# An antibody Fv against bacterial NrdH-redoxin

The binder covers a helix of NrdH-redoxin rich in arginine and lysine, the loop that follows it, valines on a nearby strand, and part of the C-terminal tail. All structures and outcomes here are computed predictions, and none has been measured in an experiment.

Target: MADTRLVIYSTPTCPYCKRAKEYLFRKGIPYAEHNVAADRDAAREMVKKSGQLSVPVITIDDKVIVGFNQTQLDRLLSTPRRALEPGAPSSGPGNNNRGLI

Starting binder: VH: EVQLQESGPSLVKPSQTLSLTCSVTGDSITKGEWSWIRKFPGNKLEYMGYIDYSGSTYYHPSLKSRISITRDTSKNQHYLQLSSVTTEDTATYYCANTILGYWGEGTLVTVSA VL: DIVLTQSPATLSVTPGDSVSLSCRASQSVDWGFHWYQQKSHESPRLLIKYMDELDSGIPSRFSGSGSGTDFTLSINSVETEDFGMYFCQQFRSPPYTFGGGTKLEIK

In silico complex, binder last:
């Protein structure tokens, strides 16, 4: 079935997105990435899931996490829901960016 | 399914502060943007402002000196305070997520001596 | 502020007629656009979300289309329950704004 477990909606210039990807890289957590500045359909999907216009938005299975909240991510990734595959995540510092869609 | 419900007084005297509560069920207010909108007699809608997932606020410039939007994430509630009200603030007040298109039932607030 | 201009202000029709309501934005709002119905003493009812998506539970006689600045709500074969106010909303940029509304009334 679908085995995409963690998806990040991001833009190339988003500081919080860079920080979120760095966190995922250090944890060895694989993820799919959608660049919402370049992909209108991904941006629309992000807004529908999150109710917000700003990145990052992270989904883990059915759970939607907005912004980069390391404590919340630590909690969700340590809770048994589905195994997450290790991967080659990107890294960087981050702040939320409003209006990047 | 997400539901929003406004509560608070239906009558406020001029110069007082209007205080309303929005209770949200079916989703967490730590995600998304949570807004207040009012509808004046004559059916004109005015966007008042929001509080977002991080607790940051946006206020319509015409209300900025009188409006405060706050929240309590443990109760999944957000709050509107509008100070120094006049009869021109008489309206039906809604809480909403205007990005997702979710609206509360609305509450009529009358400002009258 | 992005101004939304709805036309006409009032539309008088007989049940069974097909109608179109217009909303024009002063600048592009892309897909950041909703259509609502509001009957007297009720909260707004979301009809068409994200420019052209029918909300769950809304009859298929409703449809939406648009091009970033010009938006149309269409009702194919108006039913008696469809009479009321219709308004558009943009959420591309705060302050989020609303159209002045179109009243759909029986002829």
């Amino acid at each position: 079935m679908a085995d995409t477990r963690l998806v990040i909606y991001s833009t190339p210039t988003c500081p919080y997105c860079k920080r979120a990807k760095e966190y995922l890289f250090r944890k060895g957590i694989p993820y799919a990435e959608h660049n919402v500045a370049a992909d209108r359909d991904a941006a629309r999907e992000m807004v529908k899931k999150s109710g917000q216009l700003s990145v990052p938005v992270i989904t883990i299975d059915d759970k939607v996490i907005v912004g980069f909240n390391q404590t919340q991510l630590d909690r969700l990734l340590s809770t048994p829901r589905r195994a997450l595959e290790p991967g080659a995540p990107s890294s960087g510092p981050g702040n939320n960016n409003r209006g990047l869609i | 399914e997400v539901q929003l419900q406004e509560s608070g007084p239906s009558l406020v005297k001029p110069s007082q502060t209007l205080s309303l509560t929005c209770s949200v069920t079916g989703d967490s207010i730590t995600k998304g943007e949570w807004s207040w909108i009012r509808k004046f007699p004559g059916n004109k809608l005015e966007y008042m402002g929001y509080i977002d997932y991080s607790g940051s606020t946006y206020y319509h410039p015409s209300l900025k000196s009188r409006i405060s939007i706050t929240r309590d994430t443990s109760k999944n509630q957000h709050y509107l305070q509008l100070s120094s009200v006049t009869t021109e603030d008489t309206a039906t007040y809604y809480c909403a997520n205007t990005i997702l298109g979710y609206w509360g039932e609305g509450t009529l607030v009358t400002v009258s001596a | 502020d992005i101004v939304l201009t709805q036309s006409p202000a009032t539309l008088s029709v007989t049940p069974g007629d097909s109608v179109s309501l217009s909303c024009r934005a002063s600048q592009s709002v892309d897909w950041g656009f909703h259509w609502y119905q509001q009957k007297s003493h009720e909260s707004p009812r979301l009809l068409i979300k994200y420019m052209d998506e029918l909300d769950s539970g809304i009859p298929s006689r409703f449809s939406g289309s648009g091009s970033g600045t010009d938006f149309t709500l269409s009702i194919n074969s108006v039913e008696t329950e469809d009479f009321g106010m219709y308004f558009c909303q943009q959420f591309r940029s705060p302050p989020y704004t609303f159209g002045g509304g179109t009243k759909l009334e029986i002829k």

Binder residues are marked HC (heavy chain) or LC (light chain), and unmarked residues belong to the target. Numbering is sequential along each chain.

## Around the helix, loop and strand

What does HC Lys31Ser + LC Arg92Tyr do to the starting design?

Result: It is predicted to impair binding severely. HC Lys31 in CDR-H1 lies against Ser50, Val64 and Val66, and LC Arg92 in CDR-L3 meets Ile101. Serine may be too short to cover the valines, but the mutant cannot be placed reliably.

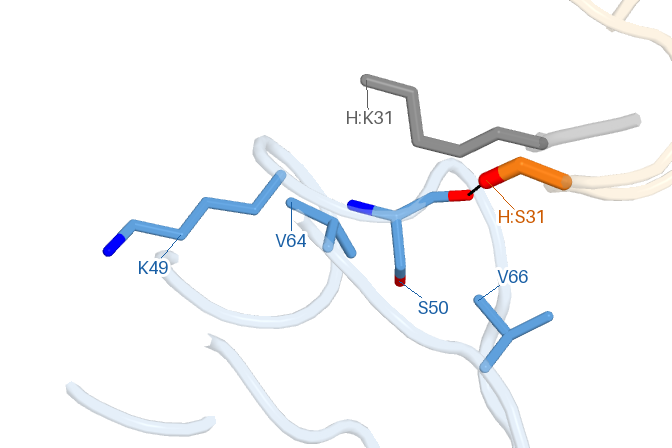
HC Lys31Ser near Ser50, Val64 and Val66, with the old side chain gray, the new one orange and target residues blue. Dashes in these pictures mark polar contacts in a single prediction; the description keeps to bonds found in a majority of the models.

How does HC Lys31Asp + HC Leu100Ile + LC Asp30Leu fare?

Result: The modelled interface deteriorates sharply, leaving no dependable pose. Leucine cannot keep the LC Asp30 salt bridge to Arg40, aspartate puts a carboxylate beside the valines, and isoleucine changes the shape facing Lys48 and Gly51. Any of these could contribute.

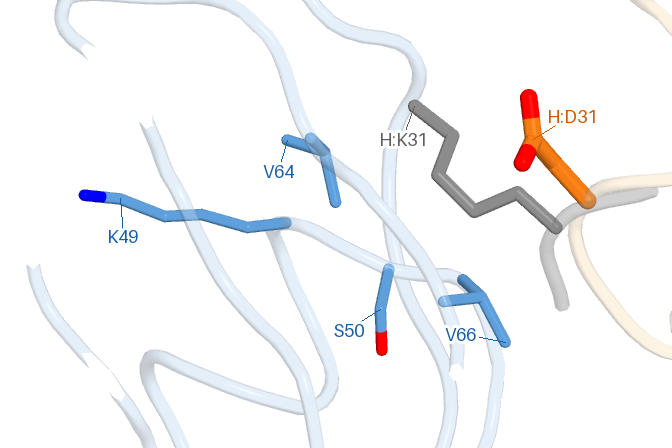
HC Lys31Asp beside Ser50, Val64 and Val66.

What follows from HC Glu33Asp + HC Ile99Val + LC Phe91Leu?

Result: These edits are predicted to impair binding greatly, and the pose is uncertain. Originally, HC Glu33 pairs with Arg98, HC Ile99 covers Gly51 through Leu53, and LC Phe91 meets Leu53. Each replacement is chemically similar but smaller, suggesting lost reach.

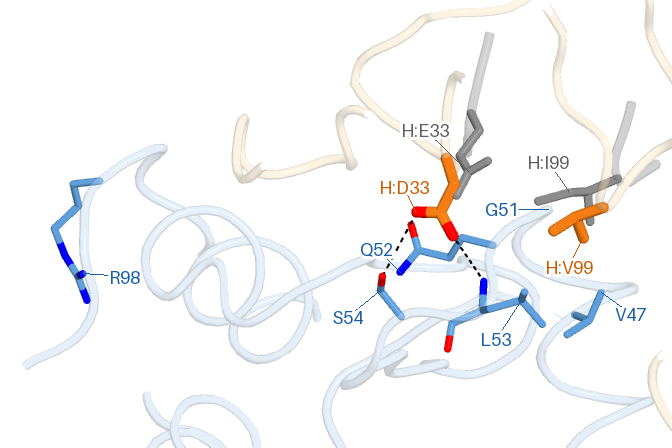
HC Ile99Val and HC Glu33Asp with Gly51, Gln52, Leu53 and Arg98.

What about HC Gly32Tyr + HC Tyr53Gln?

Result: The modelled interface deteriorates badly, with no reliable placement. HC Gly32 forms a backbone hydrogen bond with Ser50, where a ring may not fit. Glutamine also removes the CDR-H2 aromatic surface lying over Gln52, Val66 and Gly67.

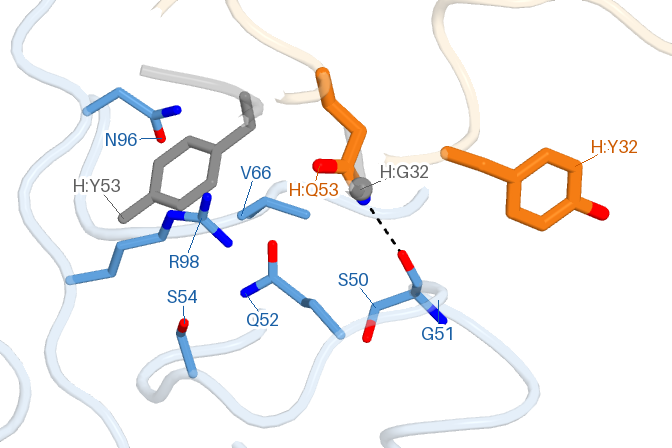
HC Tyr53Gln and HC Gly32Tyr near Ser50, Gln52 and Val66.

How does HC Tyr53Asp + HC Ile99Lys compare?

Result: This mutant is predicted to impair binding severely. Both edits put charges where uncharged side chains sat against the Gln52 loop. Burying them is probably costly, though no trustworthy pose emerges to confirm this.

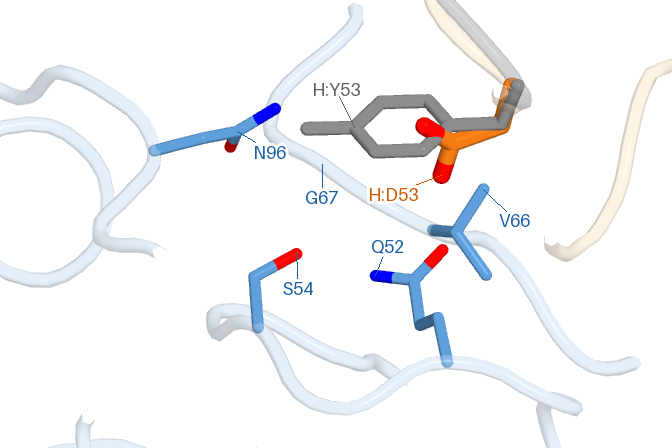
HC Tyr53Asp, laid onto the earlier pose, near Gln52, Val66 and Gly67.

What happens with HC Lys31Leu + HC Tyr50Arg + LC Asp30Trp?

Result: The modelled interface deteriorates, so the start remains the best design so far. HC Leu31 retains only Val66. HC Tyr50 hydrogen-bonds to Arg98, whereas arginine finds no lasting partner, perhaps through charge repulsion. LC Trp30 touches Arg40 without the salt bridge, and HC Ile99 loses Gln52.

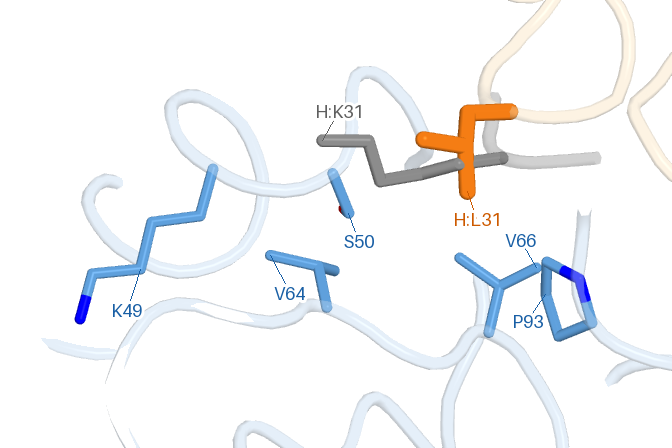
HC Lys31Leu with Ser50, Val64 and Val66.

## The heavy chain around Gly51

What does HC Ile99Leu + HC Leu100Phe do?

Result: It is predicted to improve binding and becomes the best design so far. In CDR-H3, HC Leu99 keeps Gly51 through Leu53 and adds Val47, suggesting that its branching fits better. HC Phe100 keeps Gly51 and trades Lys48 for Lys49 and Ser50. HC Glu33 gains a hydrogen bond to the Leu53 backbone. Both edits carry forward, and neither can be credited alone.

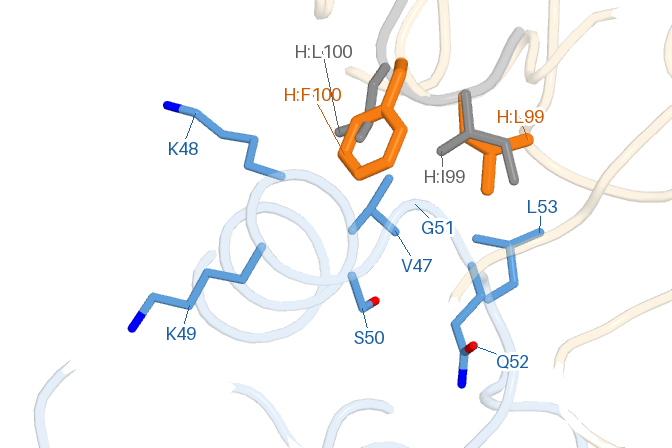
HC Ile99Leu and HC Leu100Phe along Val47 through Leu53.

How does HC Gly32Asp + LC Pro94Gly fare?

Result: The modelled interface deteriorates sharply, and the pose becomes uncertain. The HC Gly32 backbone bonds to Ser50 and Gln52, an approach that aspartate may obstruct. LC Pro94 only grazes Arg98, but glycine could loosen CDR-L3.

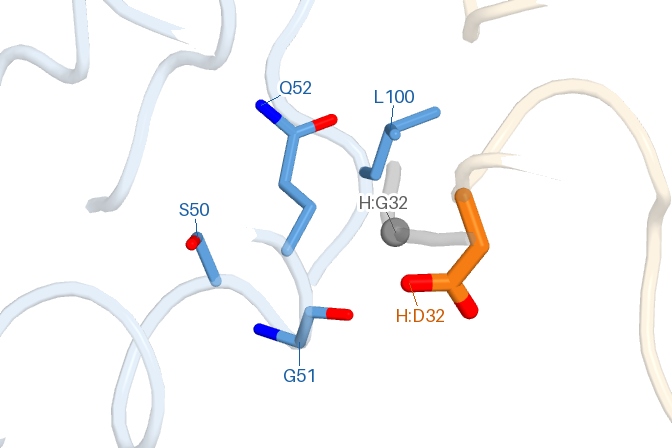
HC Gly32Asp beside Ser50, Gly51 and Gln52.

What about HC Lys31Phe + HC Glu33Val?

Result: The pair is predicted to impair binding greatly, with no credible pose. Valine cannot reproduce the bonds from the HC Glu33 side chain to Arg98 and the Leu53 backbone. Phenylalanine may also fit the strand less well than flexible lysine.

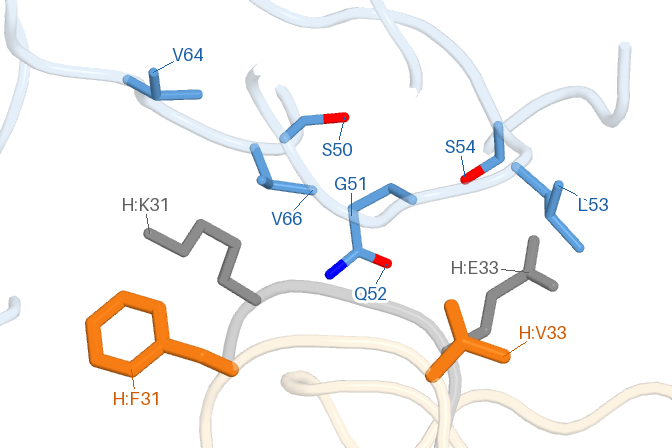
HC Lys31Phe and HC Glu33Val near Gly51, Leu53, Val64 and Val66.

What follows from HC Gly32Gln + LC Arg92Leu?

Result: The modelled interface deteriorates badly. HC Gln32 merely brushes Gln52, without glycine's backbone bonds. HC Lys31 loses Ser50 and Val66, and HC Glu33 loses its bond to Gly51, consistent with a displaced CDR-H1. LC Leu92 gives up arginine's packing and hydrogen bond with Ile101.

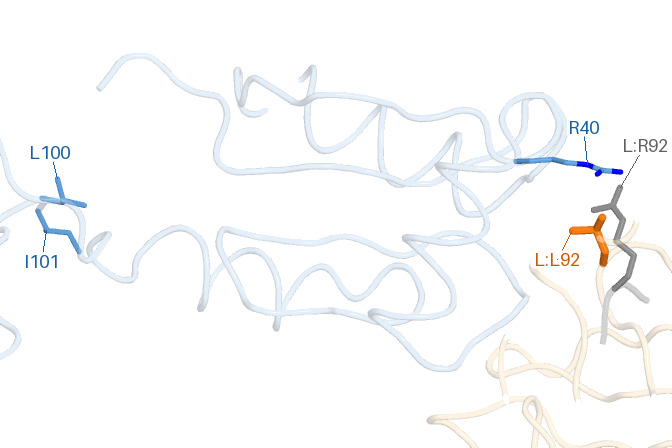
LC Arg92Leu near the target's Arg40, Leu100 and Ile101.

How does HC Phe100Leu + LC Asp55Asn compare?

Result: The modelled interface improves, making this the best design so far. The restored HC Leu100 leaves Lys49 and Ser50 for Lys48, keeping Gly51. LC position 55, in CDR-L2, has no stable target contact before or after. Both edits carry forward, though the contacts do not settle which helps.

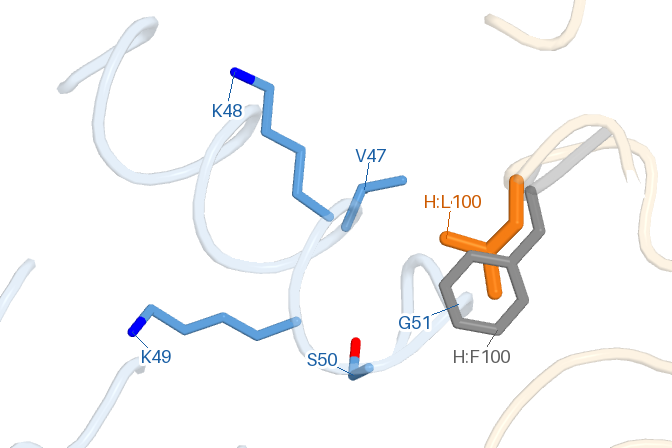
HC Phe100Leu beside Lys48, Lys49, Ser50 and Gly51.

What happens with HC Lys31Tyr + HC Leu100Gln + LC Arg92Trp?

Result: This mutant is predicted to impair binding severely. HC Tyr31 keeps Val66 but trades Ser50 and Val64 for Arg98. HC Gln100 bonds to the Lys48 backbone, and LC position 92 still only skims Leu53. The binder shifts, and HC Gly32 and HC Glu33 lose contacts along Gln52 and Leu53, which may outweigh the new bond.

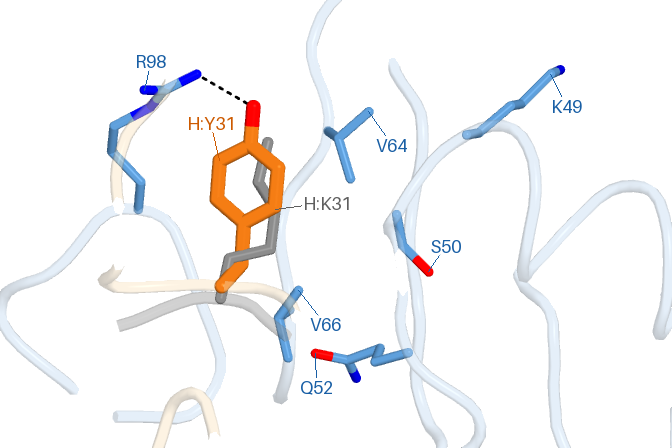
HC Lys31Tyr with Ser50, Val64, Val66 and Arg98.

## CDR-H2 and CDR-L1

What does HC Lys31Ser + HC Asp52Asn + HC Tyr53Arg do?

Result: The modelled interface deteriorates sharply, without a dependable pose. HC Lys31 and HC Tyr53 both cover Val66, which serine and arginine may do poorly. HC Asp52 has only a glancing contact with Ser54, so its role is unclear.

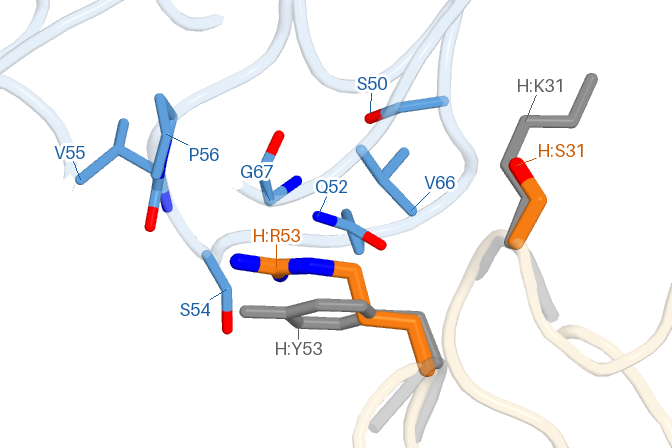
HC Tyr53Arg and HC Lys31Ser, laid onto the earlier pose, near Ser50, Gln52 and Val66.

How does HC Tyr50Glu + LC Gly32Met + LC Met51Leu fare?

Result: It is predicted to improve binding, and all three edits enter the best design so far. HC Tyr50 has no lasting contact at this stage, whereas glutamate forms a salt bridge with Arg98. HC Asp52 also gains a bridge to Arg98 and a hydrogen bond to Asn96, suggesting that an acidic patch suits the tail. LC Met32 newly grazes Leu53 and LC position 51 stays clear of the target, but either could contribute. The gain comes despite lost contacts from HC Lys31 to Ser50, HC Tyr53 to Gly67 and LC Trp31 to the Arg40 backbone.

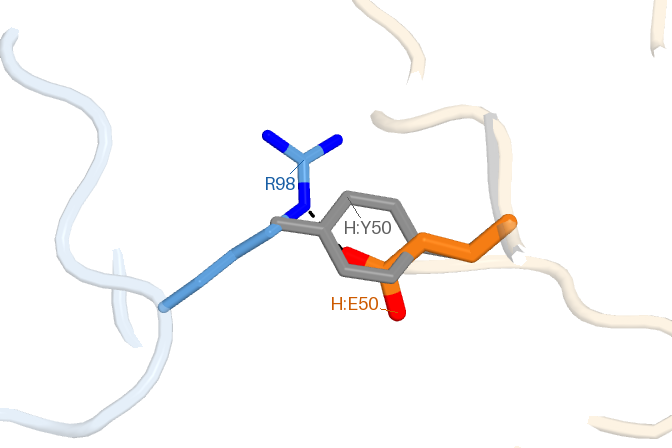
HC Tyr50Glu beside Arg98, with the old binder laid onto the new pose.

What about HC Ser56Tyr + LC Asp30Tyr?

Result: The modelled interface deteriorates greatly. HC Tyr56 rests against Asn95 and Arg98 but lacks serine's backbone hydrogen bond to Arg98. LC Tyr30 replaces the Arg40 salt bridge with packing, and HC Asp52 loses its Asn96 bond and Arg98 packing. The rings appear to be poor substitutes for these polar interactions.

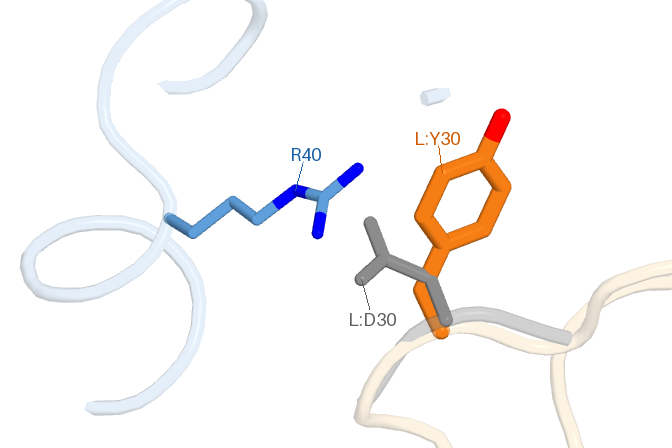
LC Asp30Tyr beside Arg40.

What follows from HC Tyr53Asn + HC Asn97Ser + LC Asp30Gln?

Result: These edits are predicted to impair binding severely. HC Asn53 keeps Val66 but loses Gln52, Ser54 and Gly94. HC Ser97 drops the hydrogen bond to the Gly51 backbone, and LC Gln30 releases Arg40. HC Gly32 and HC Glu33 also lose loop contacts, and a new bond from LC Tyr50 to Arg44 apparently cannot compensate.

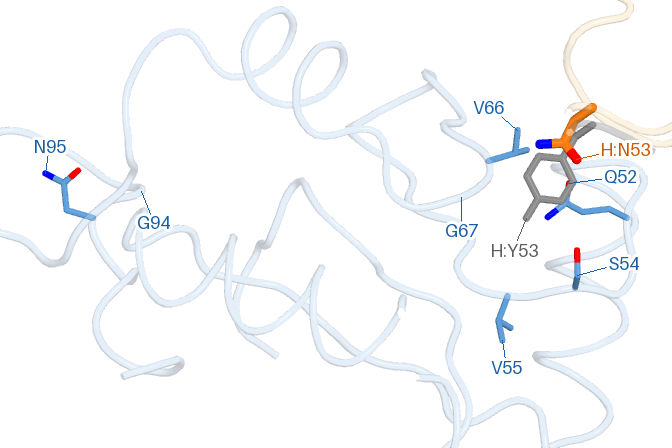
HC Tyr53Asn near Gln52, Ser54, Val66 and Gly94.

## The whole interface

The overall best design carries HC Tyr50Glu + HC Ile99Leu + LC Gly32Met + LC Met51Leu + LC Asp55Asn. It is predicted to improve binding greatly over the start, with moderate confidence in the modelled interface.

Final binder: VH: EVQLQESGPSLVKPSQTLSLTCSVTGDSITKGEWSWIRKFPGNKLEYMGEIDYSGSTYYHPSLKSRISITRDTSKNQHYLQLSSVTTEDTATYYCANTLLGYWGEGTLVTVSA VL: DIVLTQSPATLSVTPGDSVSLSCRASQSVDWMFHWYQQKSHESPRLLIKYLDELNSGIPSRFSGSGSGTDFTLSINSVETEDFGMYFCQQFRSPPYTFGGGTKLEIK

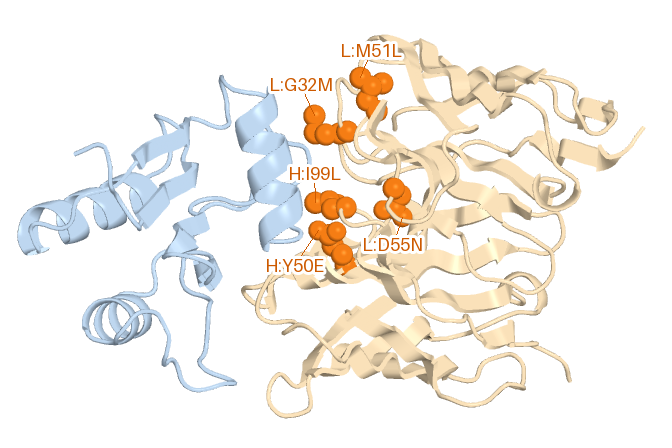
The final complex, with the target pale blue, the binder pale orange and side chains that differ from the start as orange spheres.

The predictions favor a close fit along Ser50 through Leu53, with hydrogen bonds from HC Gly32, HC Glu33 and HC Asn97, and aliphatic packing from HC Leu99 and HC Leu100. Over the strand, they favor long, flexible HC Lys31 and aromatic HC Tyr53. Acidic side chains meet the target's positive charges: HC Glu50 and HC Asp52 at Arg98, LC Asp30 at Arg40, and LC Glu53 at Lys48. That last residue and the aromatic LC Trp31 and LC Tyr50 line the helix, but no mutant tests them.

The predictions argue against adding a side chain at HC Gly32, replacing HC Lys31 or HC Tyr53, shortening HC Glu33, neutralizing LC Asp30, or facing Arg98 with a positive charge. Because every mutant combines edits, these preferences for individual positions remain inferences.